Side-chain swaps in a nanobody against an archaeal adenosyltransferase

An arginine stands out on one helix of the archaeal cob(I)yrinic acid a,c-diamide adenosyltransferase, its long, charged side chain set among small and nonpolar neighbours. This enzyme was the target for a nanobody, which was varied one swap at a time, always from the best design so far. All structures and binding outcomes described here were predicted by a computational model, and none was measured.

Target sequence: MTTVHVYTGNGGGKTTAALGVALRSAGWKRKTVFIQFMKGRPTGELKAAKQLAPFLEIKQFGGREFVNLRKPSSADKKRAGKALDYARKALAQKPDLLVLDEANLAAAIGLVGPAEVLALARAAPKKTRIILTGRNAPKEFVAAADFVSEIRDVKRPRAGTKPVKGIEY

Starting nanobody sequence: QVQLQESGGGLVQAGGSLRLSCVASGRTISDHLMVWFRQAPGKERKFVAAILLDVTLYAESVKGRFTISRDNAKNTVHLQMNSLKPEDTAVYYCHSVDLDAMLSYWGKGTQVTVSS

The two are predicted to dock like this:
Amino acid sequence: MTTVHVYTGNGGGKTTAALGVALRSAGWKRKTVFIQFMKGRPTGELKAAKQLAPFLEIKQFGGREFVNLRKPSSADKKRAGKALDYARKALAQKPDLLVLDEANLAAAIGLVGPAEVLALARAAPKKTRIILTGRNAPKEFVAAADFVSEIRDVKRPRAGTKPVKGIEY
Amino acid sequence: QVQLQESGGGLVQAGGSLRLSCVASGRTISDHLMVWFRQAPGKERKFVAAILLDVTLYAESVKGRFTISRDNAKNTVHLQMNSLKPEDTAVYYCHSVDLDAMLSYWGKGTQVTVSS
């Protein structure tokens, strides 16, 4: 059985944490496939992480527009399905790590079925570790995971201090 | 718990150099993912460089000019910034991620101003 991690919660940094694990894996010359659901625009850290090929493969399956979380389009569902298909094919290469970034939210809003994602995890090679990221992790993911982590930013303003966006947070 | 303090910012002419430091207290950061971000006025915070153990990453706009490094004995991360350009003007933030505890920490930032 493969190990499944869920990175969830409302705090920032879930993708950064998953990338950190991928960097650590690449430092040991292990193979990672990093698949983003819902996101078609690369972030600076994700673009930079491509420097770690061939140990780190990154593929995005979002459109150029943000997904409407209340009413996702049929195109959004189709892209999420392609992401899952790509993940199934990637598992045939027996990577050491598979990251499904934003898969939690994609499942929560109905772009993919939770059962489909878990079936992919159960079919994974024993050596392959899986990370599922995103807010609103479905109950099925949490129940099936070996590890569940909530990423939290540790800093609070002092009492009576009003934080200024871009300075204190 | 980790507290981060950036230093080394300031005013410099284009083509010049600065060395930023981020000193951590509270806990050892030798196995943390350490990241420098920057934020220009009115813009989003942007990735600059990252280091985890001996693996480094750089934003394309700074690659070849900036070098991230760590000094574990001093619990410190540095950003050596060479060939500075006016577009490098920003507040630079140190960010630490403890991947085992899934906690992250931010410094308060240091201002870098590059005059033309």

Residues are numbered sequentially along each chain, with no antibody numbering scheme. In the starting model, the nanobody's CDR2 loop lay against the target helices bearing Arg24 and Ala48. Its CDR3 loop reached from the Arg24 helix to an extended stretch of the target, Ser149 to Val154.

The first design carried D100E in CDR3, where the binder's Asp100 formed a salt bridge with target Arg24. The modelled interface was essentially unchanged, and Asp100 stayed. Glu100 made the same salt bridge, which suggests that the flexible arginine could meet a carboxylate on either a shorter or a longer side chain.

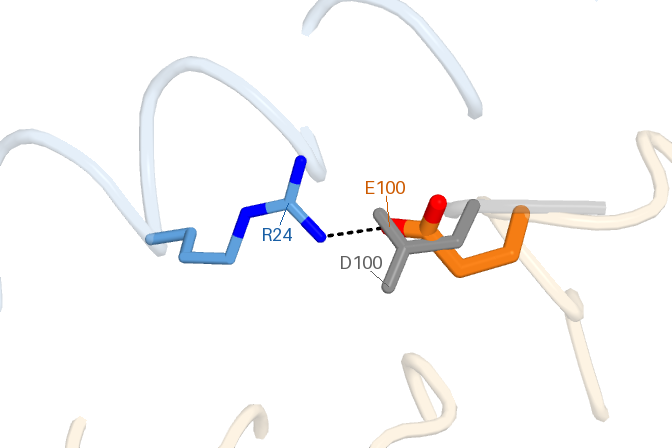
D100E beside target Arg24, with the old side chain in gray, the new one in orange and the target in blue. Here and below, any dashes link polar atoms that lie close in one sampled model; some don't hold up in repeat predictions, and the text doesn't count them.

Y58F removed the hydroxyl from Tyr58, a CDR2 residue with a backbone hydrogen bond to target Gln51. This made little difference to the modelled interface, and the swap was set aside. Phe58 lacked the hydrogen bond and only grazed target Ala48 and Gln51, so neither the bond nor the hydroxyl seemed to contribute much.

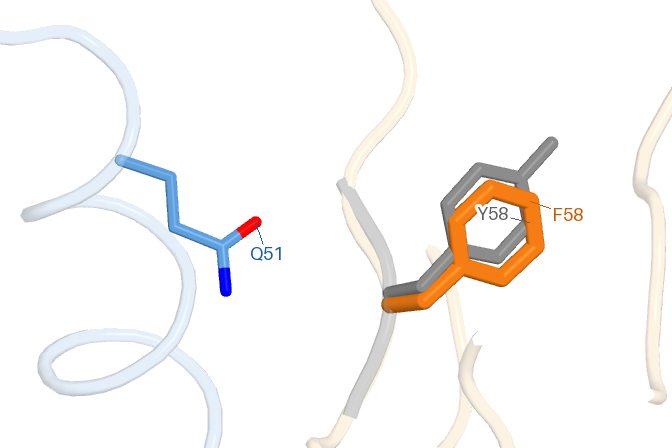
Y58F, shown with target Gln51.

With D100W, a large aromatic side chain replaced the binder's acidic partner for target Arg24. The modelled interface deteriorated, so the aspartate was retained. The nanobody could not be placed reliably, leaving no new contacts to read. Since glutamate had been tolerated, the likely cause was the lost negative charge, the bulk of tryptophan, or both.

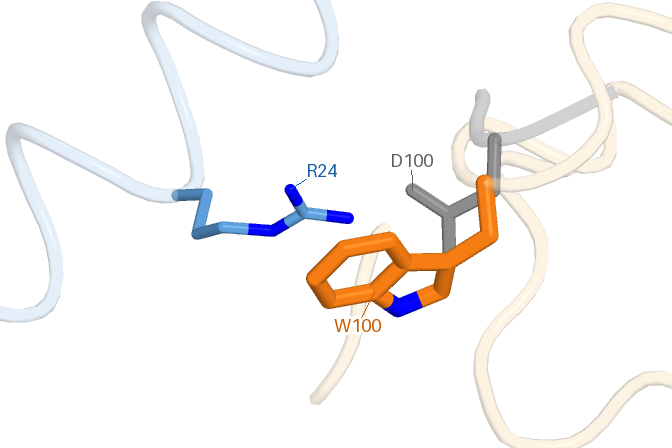
D100W, shown with target Arg24.

Y58S took the whole ring away from the binder residue whose backbone bonded to target Gln51. The modelled interface held steady, and Tyr58 remained. Ser58 preserved the hydrogen bond, as a bond made through the main chain needs no particular side chain. The ring apparently did little work here.

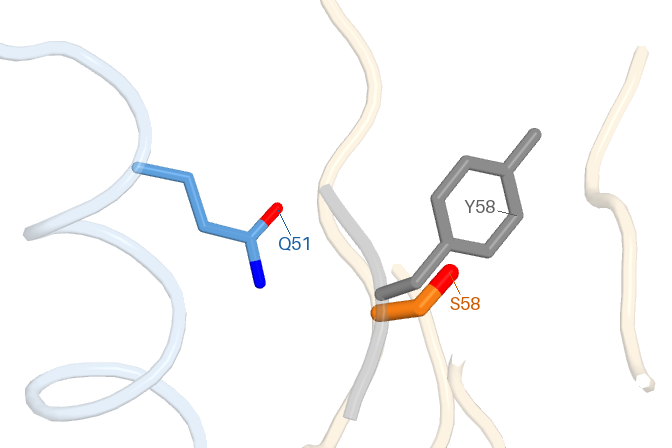
Y58S next to target Gln51.

In CDR2, the binder's Leu52 rested against target Gly20, Leu23 and Arg24, and L52F made it aromatic. The result was a deterioration of the modelled interface, and the swap was dropped. No dependable binding arrangement emerged. A glycine leaves a shallow hollow on a helix, and a broad, rigid ring may have fitted this one less well than an aliphatic side chain.

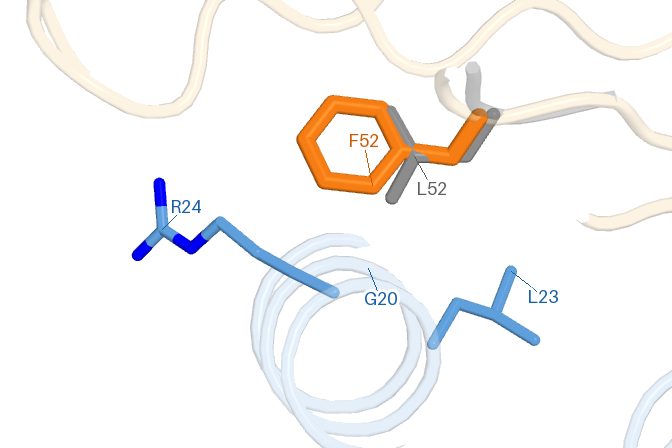
L52F with target Gly20, Leu23 and Arg24.

S104A altered the binder's Ser104, which made main-chain hydrogen bonds with the backbone of target Arg152 and Val154 and also bonded to Asp153. The modelled interface neither improved nor deteriorated appreciably, so serine stayed. Ala104 lost the bond to Asp153 but kept the backbone pairing. That pairing, like the join between neighbouring strands of a sheet, was probably the more important part of the contact.

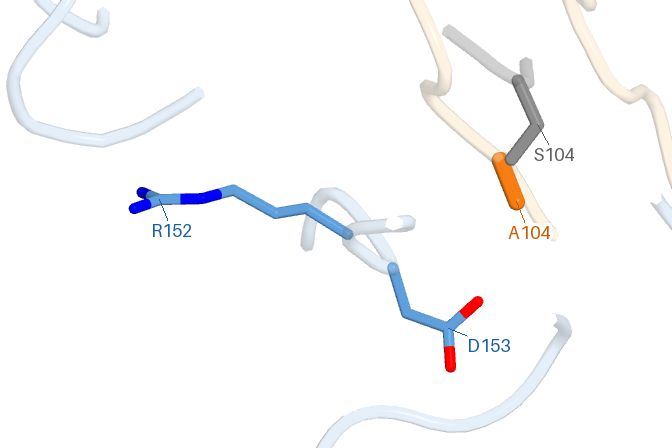
S104A alongside target Arg152 and Asp153.

L33E put a negative charge in CDR1, where Leu33 lightly brushed target Thr16, Gly20 and Leu23. The modelled interface deteriorated sharply, and leucine was kept. The prediction gave no trustworthy placement for this design. Glutamate may have been forced to shed water against a largely nonpolar patch, which can be costly even where the original contact is faint.

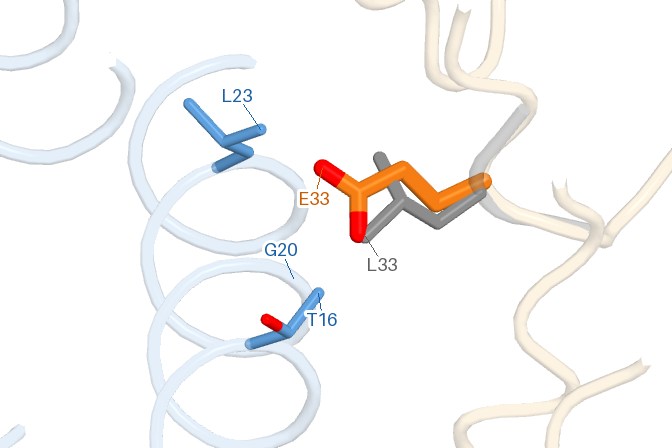
L33E laid onto the earlier design's pose, with target Thr16, Gly20 and Leu23.

L33I exchanged the same binder leucine, near target Thr16, Gly20 and Leu23, for its isomer. Here the modelled interface deteriorated too, though less severely, and the swap was discarded. The nanobody's position was again uncertain. Isoleucine is similarly hydrophobic but branches closer to the backbone, so shape seemed to matter here as well as polarity.

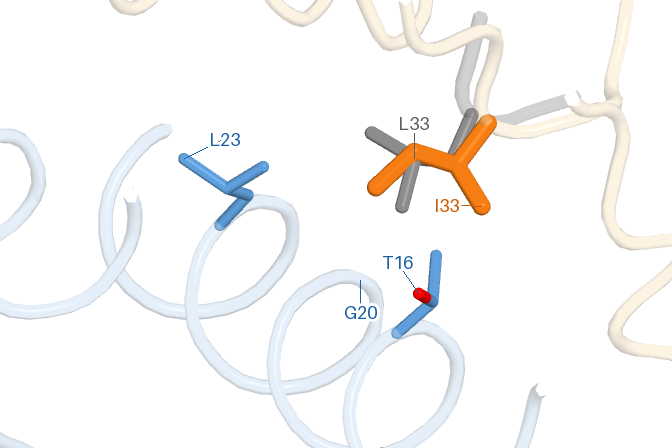
L33I near target Thr16, Gly20 and Leu23.

V97Q lengthened the side chain of Val97, a CDR3 residue in marginal contact with target Thr16, and made it polar. A large deterioration of the modelled interface followed, so valine remained. No reliable complex was predicted, and the sparse original contact did not explain the loss. One possibility is that valine helped to support the shape of CDR3.

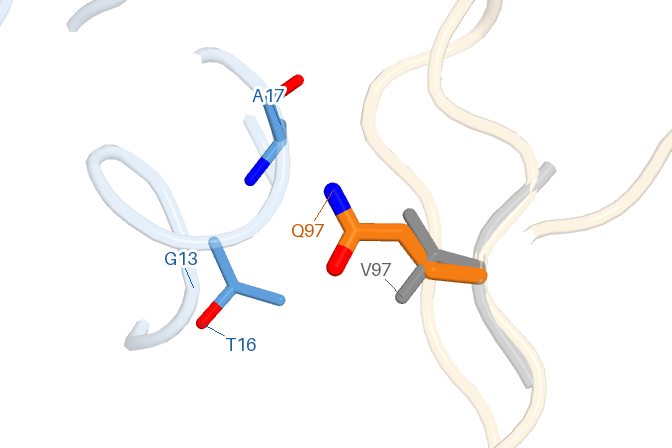
V97Q overlaid on the earlier design's pose, with target Gly13, Thr16 and Ala17.

The binder's Leu103 leaned on target Val154, and L103A cut it back to a methyl group. The modelled interface came out about the same, leaving the starting nanobody as the best design so far. Ala103 just reached target Arg152, and the binder shifted on the target. The leucine's packing appeared dispensable, perhaps because the shift made up for it.

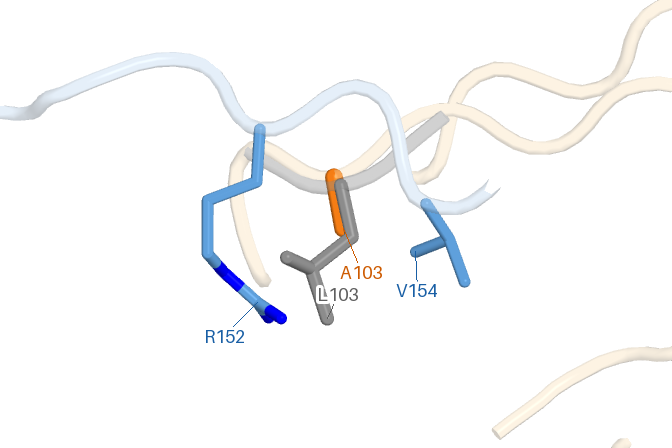
L103A with target Arg152 and Val154.

L57I moved the branch point of Leu57 in CDR2, which nestled among the target's Leu23, Ala48, Ala49 and Leu52. The modelled interface improved, and this became the best design so far. Ile57 touched the same residues, so the contacts alone did not account for the gain. Isoleucine may have filled the nonpolar patch between the helices more snugly, or steadied the local backbone.

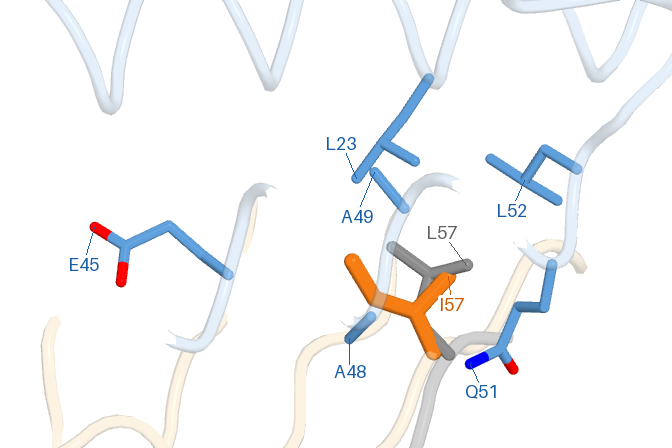
L57I among target Leu23, Glu45, Ala48, Ala49, Gln51 and Leu52.

On top of L57I came L52I, at the binder leucine that lay against target Gly20, Leu23 and Arg24. The modelled interface improved greatly, and both swaps were carried forward. Ile52 stayed against Leu23 and Arg24 but no longer packed against Gly20. Elsewhere, the binder's framework Lys108 came near target Arg156, a pairing of like charges unlikely to have helped. Given the result with phenylalanine, position 52 seemed to suit a compact side chain branched near the backbone.

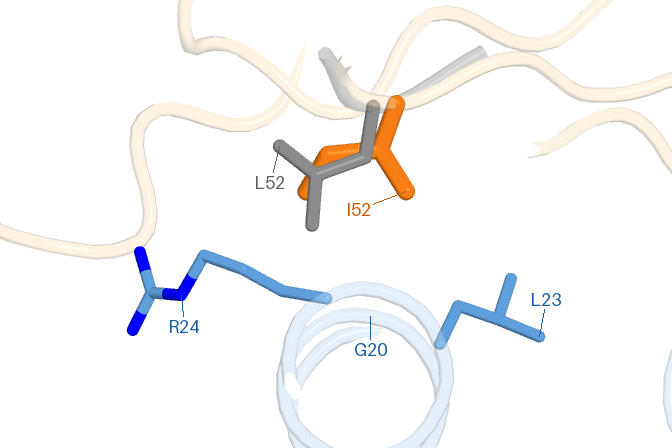
L52I with target Gly20, Leu23 and Arg24.

V97Y was made in the design with both isoleucines, where the binder's Val97 skimmed target Thr16 and Ile151. This time the modelled interface deteriorated, and the swap was not kept. Tyr97 pressed against Thr16, but binder Leu33 lost the packing it now had on target Gly20, and binder Lys108 no longer sat close to the charge of target Arg156. The ring may have nudged the nanobody out of its fit. As glutamine had also fared poorly, the position probably had room only for something small.

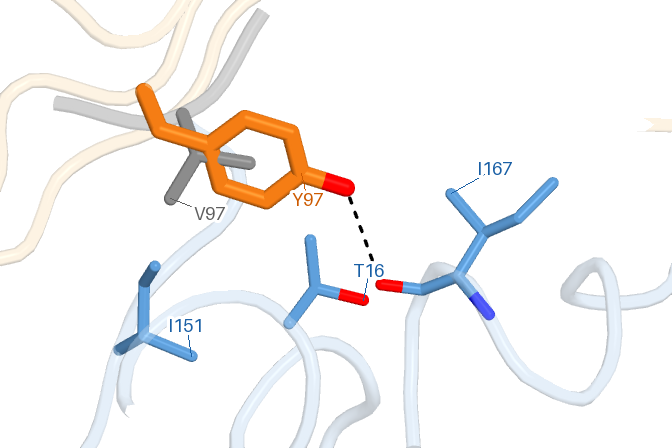
V97Y near target Thr16, Ile151 and Ile167.

L33Q placed a neutral amide where the binder's Leu33 sat against target Gly20. Compared with the best design so far, the modelled interface deteriorated steeply, and leucine stayed. The prediction did not settle on a credible complex. Glutamine carries no charge, so charge alone was unlikely to explain the earlier glutamate result. Taken together, the swaps here pointed to a need for both leucine's nonpolar character and its shape.

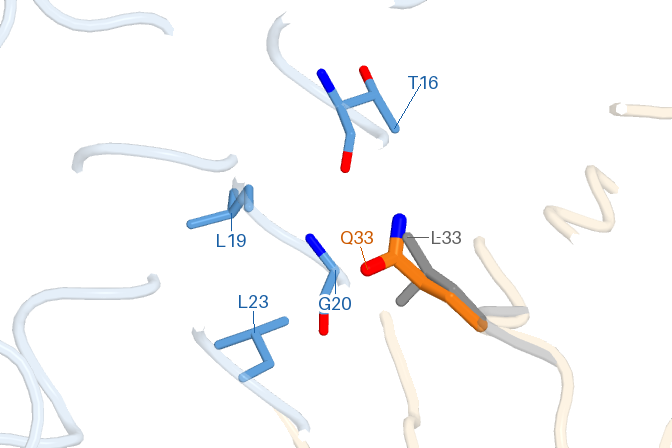
L33Q superimposed on the earlier design's pose, with target Thr16, Leu19, Gly20 and Leu23.

L99W enlarged Leu99 in CDR3, which covered target Ala17, Gly20 and Val21. The modelled interface deteriorated severely, and the swap was rejected. The variant had no well-defined position on the target. These small target residues let a leucine approach the helix closely, and an indole ring probably could not fit in the same space.

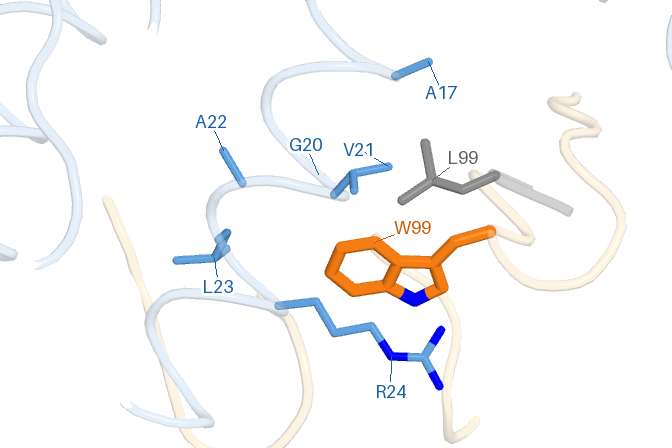
L99W with target Ala17 and Gly20 through Arg24.

The best design overall was L52I/L57I. Its modelled interface was greatly improved over that of the starting nanobody and was predicted with confidence.

Final nanobody sequence: QVQLQESGGGLVQAGGSLRLSCVASGRTISDHLMVWFRQAPGKERKFVAAIILDVTIYAESVKGRFTISRDNAKNTVHLQMNSLKPEDTAVYYCHSVDLDAMLSYWGKGTQVTVSS

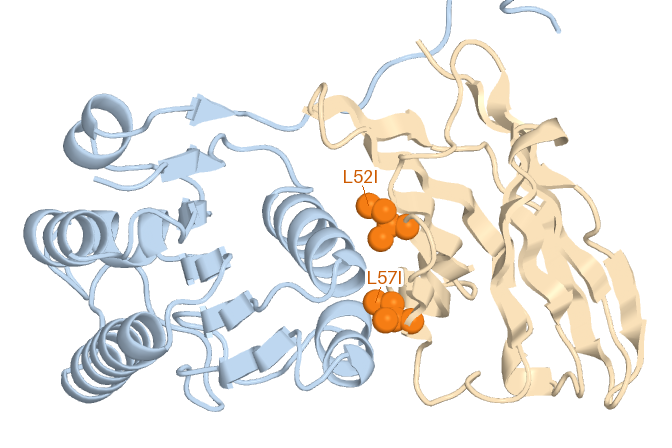
The whole final complex, with the target in pale blue, the binder in pale orange and the swapped side chains Ile52 and Ile57 as orange spheres.

For this target, the predictions favored closely fitted aliphatic side chains against the helices. On the binder, that meant isoleucine at position 52 against target Leu23 and Arg24, and isoleucine at 57 against target Leu23, Ala48, Ala49 and Leu52. It also meant leucines at binder positions 33 and 99 around target Gly20, and a small valine at 97. Branching had to be judged site by site, since the leucine-to-isoleucine swap that helped at 52 and 57 did harm at 33.

Around this core, the favored models had an acidic residue at binder position 100 for target Arg24, and backbone pairing between binder position 104 and target Arg152 and Val154. The binder's Phe47 and Tyr105 added packing but were never varied, while positions 58, 103 and 104 tolerated smaller side chains. The predictions argued against polar or charged replacements at binder position 33, longer side chains at 97, and bulky aromatic rings at 52, 99 and 100.